The target is ferredoxin–NADP reductase from the Terrabacteria group.

Target sequence: MVDANRNGADGAGGGPGVEVVDVLIIGGGPTGLFTAFYAGLRGASAAIVDSLEQLGGAVTAMYPEKYIYDVGGFPAVLGKDLIANLTEQAGQFNPRVHLAERAEKLERIPDDEVFRLETDKGVHYGRTVIICAGVGAFAPKKLVLENLAEFEQSGKVVYFVTRNEDFRGQRLLIVGGGDSAVDWALTLEPIASKITLIHRSDNFRAHAKSVEQMLNSSVDVHTHCEVDQLHGEGGVLRAATFRHNKTKELTTVEVDAAIMSIGFVADLGPLKSWGLEVQKNQLVADPLTMATNIPGIWAAGDIIVHPTKFKLIATGFHEAITAVNHAVHHLNPKQRLAAAHSTNLDLPMMKVQGG

Starting minibinder sequence: MSSSDADRDALMRRLGEQFLMMMPYFQRQLKAAGDDSEESRRRLERALREAGRETFEETDASTDVDELEDQMLRHFFKKLRRS

All structures and binding effects described here are computed predictions, not measurements.

## Variant 1: Ala6 and Asp7

After p.Ala6Ile and p.Asp7Glu, predicted binding remains comparable to that of the reference, the best design so far and initially the starting sequence. In binder helix 1, Ala6 only grazes target Asp70, while Ile6 and both residues tried at position 7 make no lasting contact. These positions appear peripheral, and neither mutation is kept.

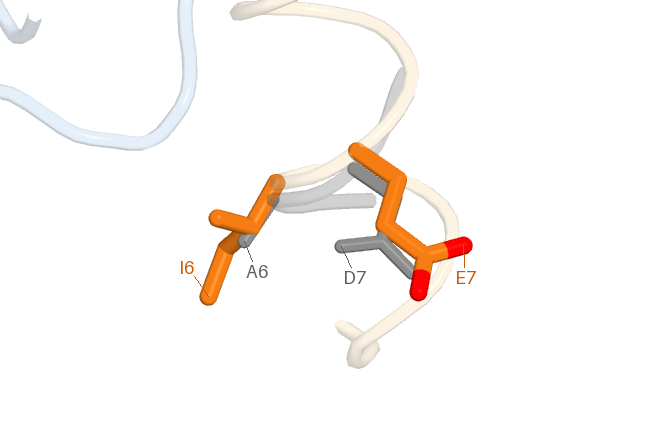
Binder mutations p.Ala6Ile and p.Asp7Glu, with old side chains in gray and new ones in orange; target residues, blue in close-ups, are too distant to appear here. These views use one predicted model apiece and draw its polar contacts as dashes; some don't hold up in repeat predictions, and the text doesn't count them.

## Variant 2: Met22

With p.Met22Phe, the binder is predicted to bind more weakly than the reference. Met22 in helix 1 rests on target Phe138, and the new ring also reaches Phe264. However, binder Tyr25 and Phe26 lose Phe138, suggesting that the rigid ring crowds its neighbors where flexible methionine fits. Met22 stays.

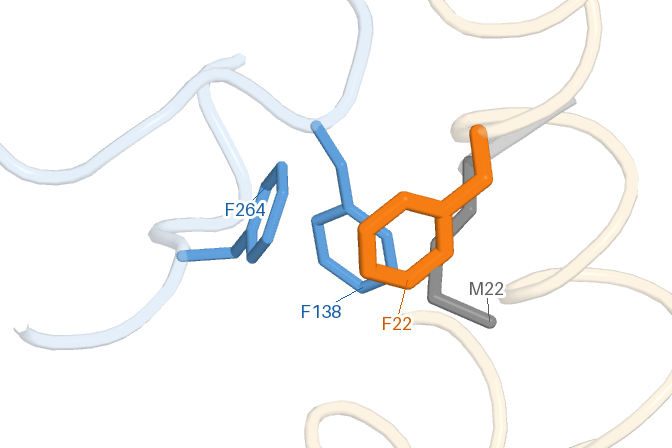
Mutation p.Met22Phe beside target Phe138 and Phe264.

## Variant 3: Met21 and Pro24

For p.Met21Gly with p.Pro24Asp, the computed outcome is negative for binding. In helix 1, Met21 lies against target Ala266, whereas Gly21 only brushes Ala137 and Phe138. Asp24 forms a salt bridge with target Arg102 where proline had no stable partner, but binder Arg28 now also sits near that positive charge. The two effects cannot be separated, and the pair is dropped.

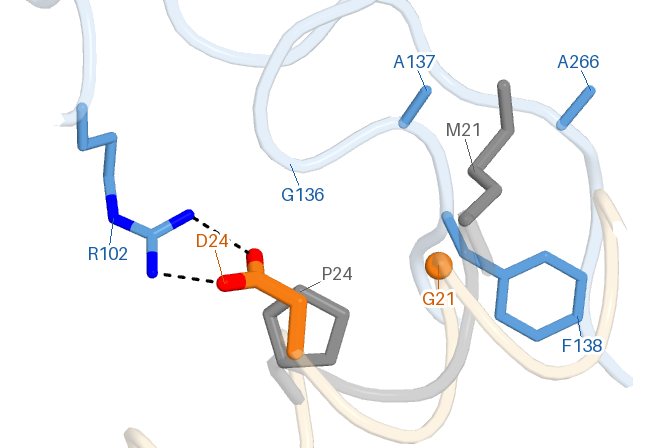
Mutations p.Met21Gly and p.Pro24Asp with target Arg102, Ala137, Phe138 and Ala266.

## Variant 4: Met1

The predicted effect of p.Met1Pro on binding is unfavorable. Both residues contact target Tyr69 from the binder's N-terminal loop. Farther away, binder Thr55 loses target Phe138 and Phe56 loses Ala266, while other contacts form. The local contacts do not explain the decline, and Met1 remains.

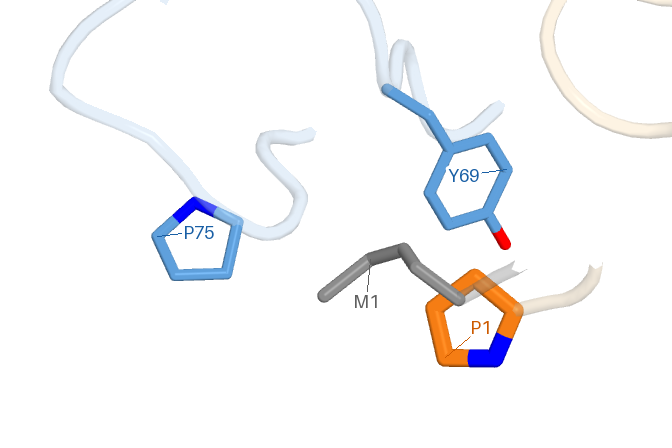
Mutation p.Met1Pro near target Tyr69 and Pro75.

## Variant 5: Met21 and Tyr25

The variant carrying p.Met21Gly and p.Tyr25Phe roughly matches the reference in predicted binding. Gly21 gives up target Ala266 but forms a backbone-to-backbone hydrogen bond with Phe138, a close approach that having no side chain may allow. Phe25 keeps target Pro140 and Phe264 and exchanges Phe138 for Tyr159 and Phe160. The tyrosine hydroxyl seems dispensable in this combination, but the reference is unchanged.

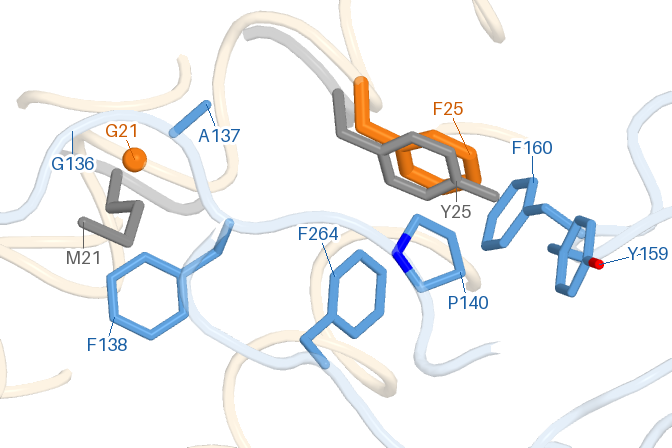
Mutations p.Met21Gly and p.Tyr25Phe with target Phe138, Pro140, Tyr159, Phe160 and Phe264.

## Variant 6: Met21 and Arg46

With p.Met21Gly and p.Arg46Val, predicted binding goes up. Gly21 again trades target Ala266 for the backbone hydrogen bond to Phe138. In helix 2, Val46 retains arginine's contact with target Asp179 but not its salt bridge to Asp183. In the resulting model, binder Arg42 and Arg43 both pair with Asp183, which may make a third arginine unnecessary. Neither mutation can be credited alone, and both enter the new reference.

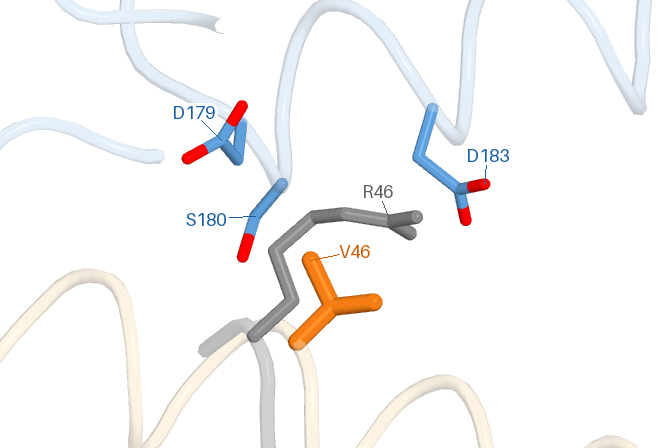
Mutation p.Arg46Val beside target Asp179, Ser180 and Asp183.

## Variant 7: Phe26 and Val46

After p.Phe26Leu and p.Val46Pro, predicted binding deteriorates sharply. In the reference, Phe26 meets target Phe160 and Phe264, and Val46 touches Asp179; the variant cannot be placed reliably on the target. Leucine removes an aromatic ring, and proline, lacking an amide hydrogen, may disrupt helix 2. Either could be responsible, and both are discarded.

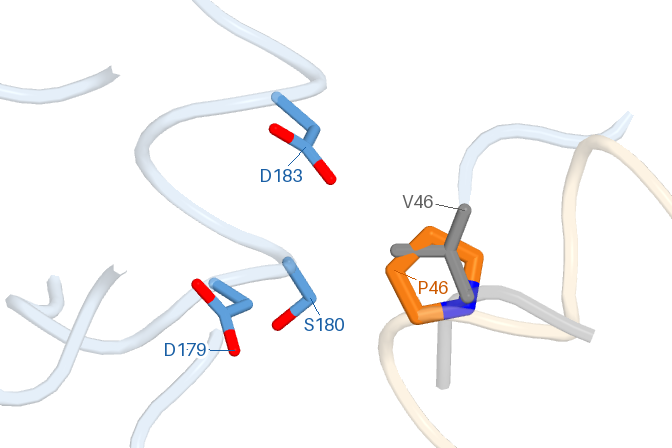
Mutation p.Val46Pro with target Asp179, Ser180 and Asp183.

## Variant 8: Arg43

The p.Arg43Glu variant is expected to bind far more weakly than the reference. From helix 2, Arg43 lies along target Phe160, Val161 and Trp184, hydrogen-bonds to Asn164 and Thr187, and pairs with Asp183. Glutamate keeps the aromatic contacts and hydrogen-bonds to Trp184, but brings a negative charge near Asp183, which also loses its bridge to binder Arg42. Repulsion is the likely cause, and Arg43 is retained.

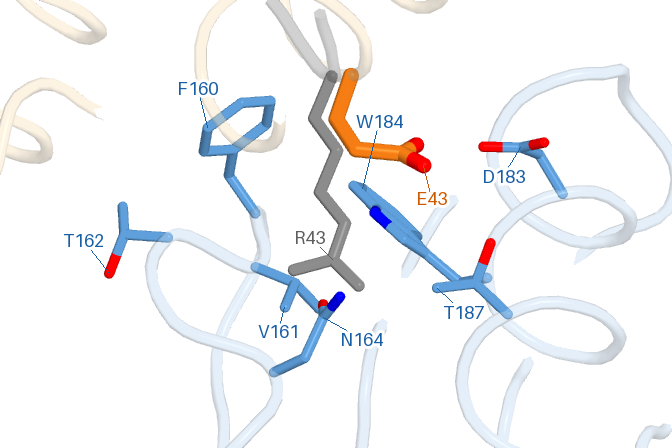
Mutation p.Arg43Glu among target Phe160, Asn164, Asp183, Trp184 and Thr187.

## Variant 9: Arg43 and Gln71

For p.Arg43Glu with p.Gln71Met, the computed outcome is strongly negative. The binder shifts on the target: Glu43 holds none of arginine's contacts, and Met71 in helix 3 loses glutamine's contact with target Lys66. Since Glu43 alone already causes a large predicted loss, little can be concluded about Met71. Neither is carried forward.

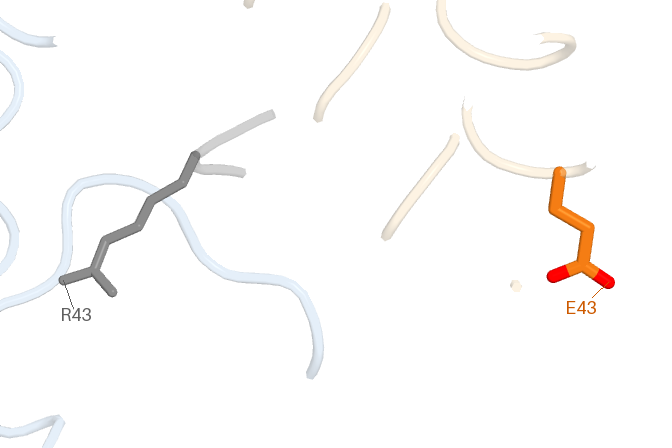
Mutation p.Arg43Glu with the old binder superimposed on the new pose and no target residue near enough to draw.

## Variant 10: Phe26

The predicted effect of p.Phe26Tyr is essentially null. Tyr26 lies against target Phe160 and Phe264 just as phenylalanine does. The preserved ring appears to do the work, with the hydroxyl tolerated but finding no partner on the target. The reference keeps Phe26.

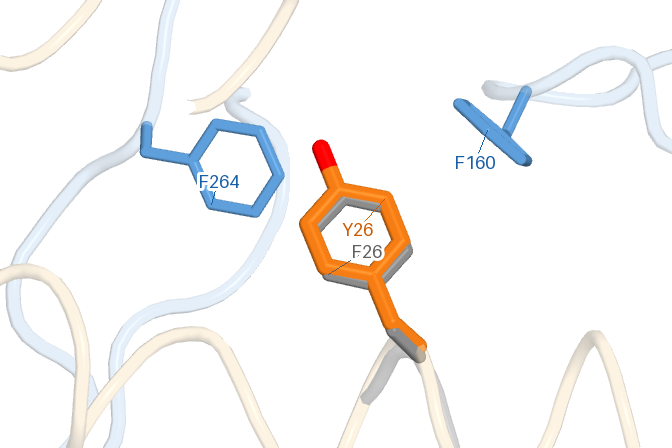
Mutation p.Phe26Tyr beside target Phe160 and Phe264.

## Variant 11: Met72

The p.Met72Ile variant underperforms the reference in predicted binding. Met72 in helix 3 spans target Met62 and Tyr63, whereas isoleucine touches only Met62. Both are hydrophobic, so the difference probably lies in the reach of the longer, unbranched side chain. Met72 stays.

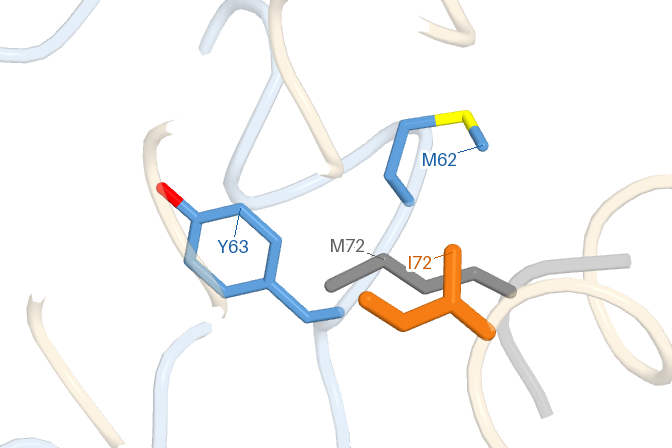
Mutation p.Met72Ile beside target Met62 and Tyr63.

## Variant 12: Tyr25 and Ala47

With p.Tyr25Asp and p.Ala47Lys, predicted binding falls steeply. Tyr25 normally covers target Pro140 and Phe264, while Ala47 in helix 2 lightly touches Phe160 and Ser180. The variant yields no dependable model of the complex. Both mutations bring charge to a largely nonpolar patch, plausibly at a desolvation cost, but their shares are unknown. Neither is kept.

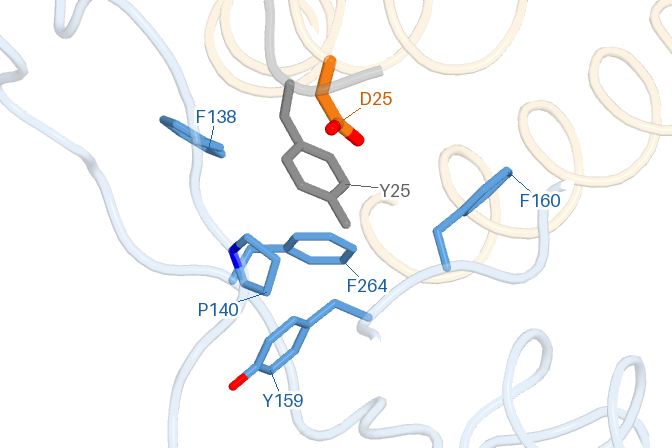
Mutation p.Tyr25Asp with target Phe138, Pro140, Tyr159, Phe160 and Phe264.

## Variant 13: Arg42

After p.Arg42Gln, predicted binding deteriorates. Arg42 in helix 2 forms a salt bridge with target Asp183, while neutral glutamine finds no steady partner. Binder Arg43 also loses its bridge to Asp183 and its contact with Trp184. Arg42 thus seems to support the surrounding network as well as supply charge, and it is retained.

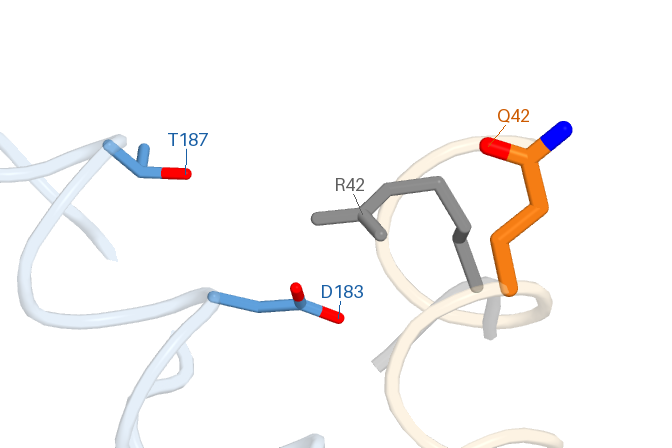
Mutation p.Arg42Gln near target Asp183 and Thr187.

## Variant 14: Gln29 and Glu50

With p.Gln29His and p.Glu50Asn, the binder is predicted to bind much more weakly than the reference. In helix 1, Gln29 skims target Thr162, and His29 instead meets Phe160. In helix 2, Glu50 touches target Gly178 and hydrogen-bonds to the backbone and side chain of Ser180; the shorter Asn50 contacts Asp179 and Ser180 without those bonds. Their loss is a plausible cause, although His29 may contribute. The pair is dropped.

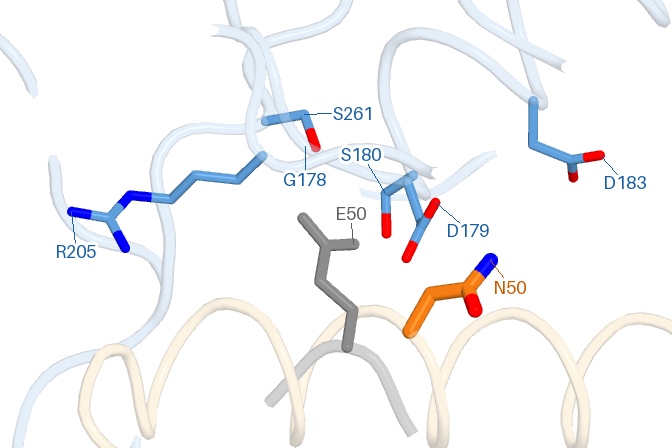
Mutation p.Glu50Asn with target Gly178, Asp179 and Ser180.

## Variant 15: Tyr25

For p.Tyr25Val, the computed outcome is negative. Valine loses tyrosine's contacts with target Pro140 and Phe264 and only grazes Phe138. Alongside the earlier tolerance of phenylalanine, this suggests that the site needs a broad ring and that hydrophobicity alone is insufficient. Tyr25 remains.

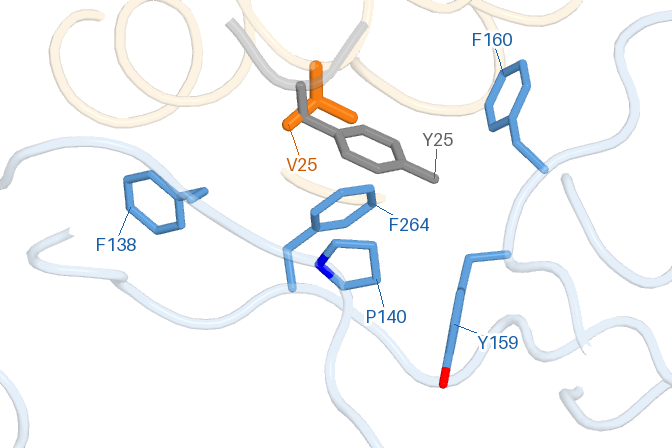
Mutation p.Tyr25Val with target Phe138, Pro140 and Phe264.

## Variant 16: Leu44

The predicted effect of p.Leu44Ile is favorable. In the reference, Leu44 of helix 2 makes only marginal contact with target Phe160; isoleucine packs against it, and binder Tyr25 and Gln29 join in. Moving the side-chain branch apparently improves the fit around this ring without adding mass. Ile44 is carried into the new reference.

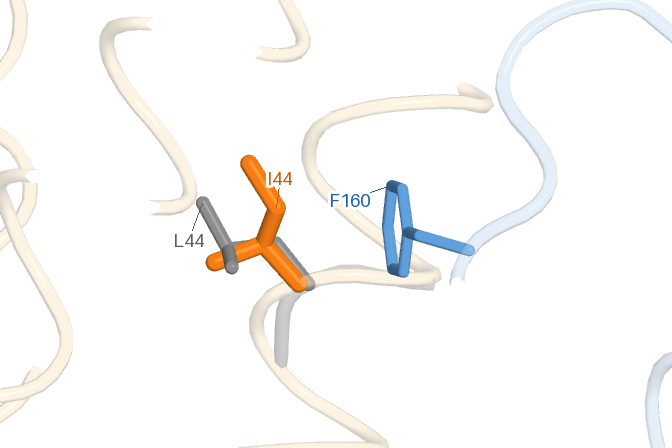
Mutation p.Leu44Ile beside target Phe160.

## Variant 17: Arg43

The p.Arg43His variant roughly matches the reference in predicted binding. Histidine preserves arginine's contacts with target Phe160, Val161 and Trp184 and its hydrogen bond to Asn164. It loses the Asp183 salt bridge and the bond to Thr187 but adds one to Trp184, while binder Glu39 engages Asn164. The salt bridge therefore seems replaceable, provided no negative charge takes its place. The reference keeps Arg43.

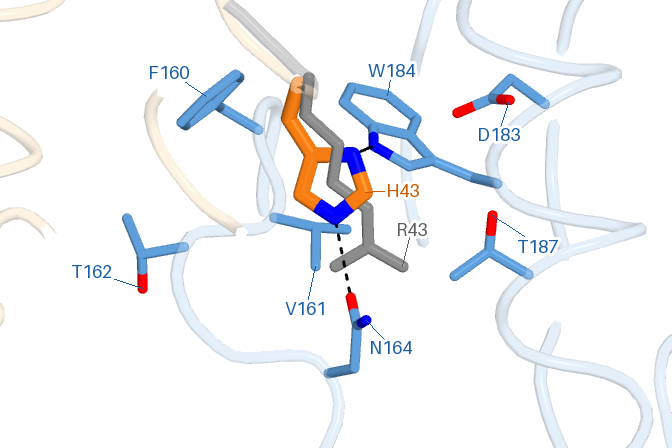
Mutation p.Arg43His among target Phe160, Val161, Asn164, Asp183 and Trp184.

## What the target favors

The best design carries p.Met21Gly, p.Leu44Ile and p.Arg46Val. Its modelled interface is confident, and it is predicted to bind far better than the starting sequence.

Final sequence: MSSSDADRDALMRRLGEQFLGMMPYFQRQLKAAGDDSEESRRRIEVALREAGRETFEETDASTDVDELEDQMLRHFFKKLRRS

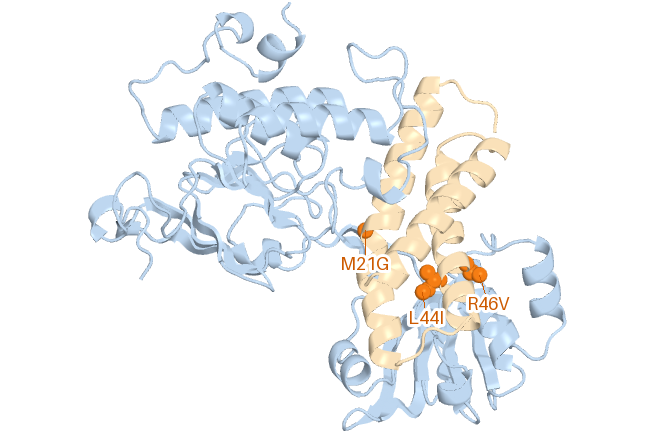
The final complex, with the target in pale blue, the binder in pale orange and side chains that differ from the start as orange spheres.

At the nonpolar surface formed by target Phe138, Pro140, Phe160 and Phe264, the predictions favor aromatic rings at binder positions 25 and 26, flexible methionine at 22 and isoleucine at 44. Gly21, bonded to the backbone of target Phe138, is favored in combination with Val46. At target Met62 and Tyr63, they favor the reach of binder Met72.

Around target Asp183 and Trp184, they favor a positive charge at binder position 42 and arginine or histidine at 43, able both to pack and to hydrogen-bond. Binder Glu50 appears worth keeping for its bonds to target Ser180, although it is only changed as part of a pair.

The predictions disfavor an acid at binder position 43, a smaller or branched side chain at 25 or 72, phenylalanine at 22 and, for unclear reasons, proline at 1. On the evidence of paired mutations alone, they also caution against charges at 25 and 47, leucine at 26 and proline within helix 2.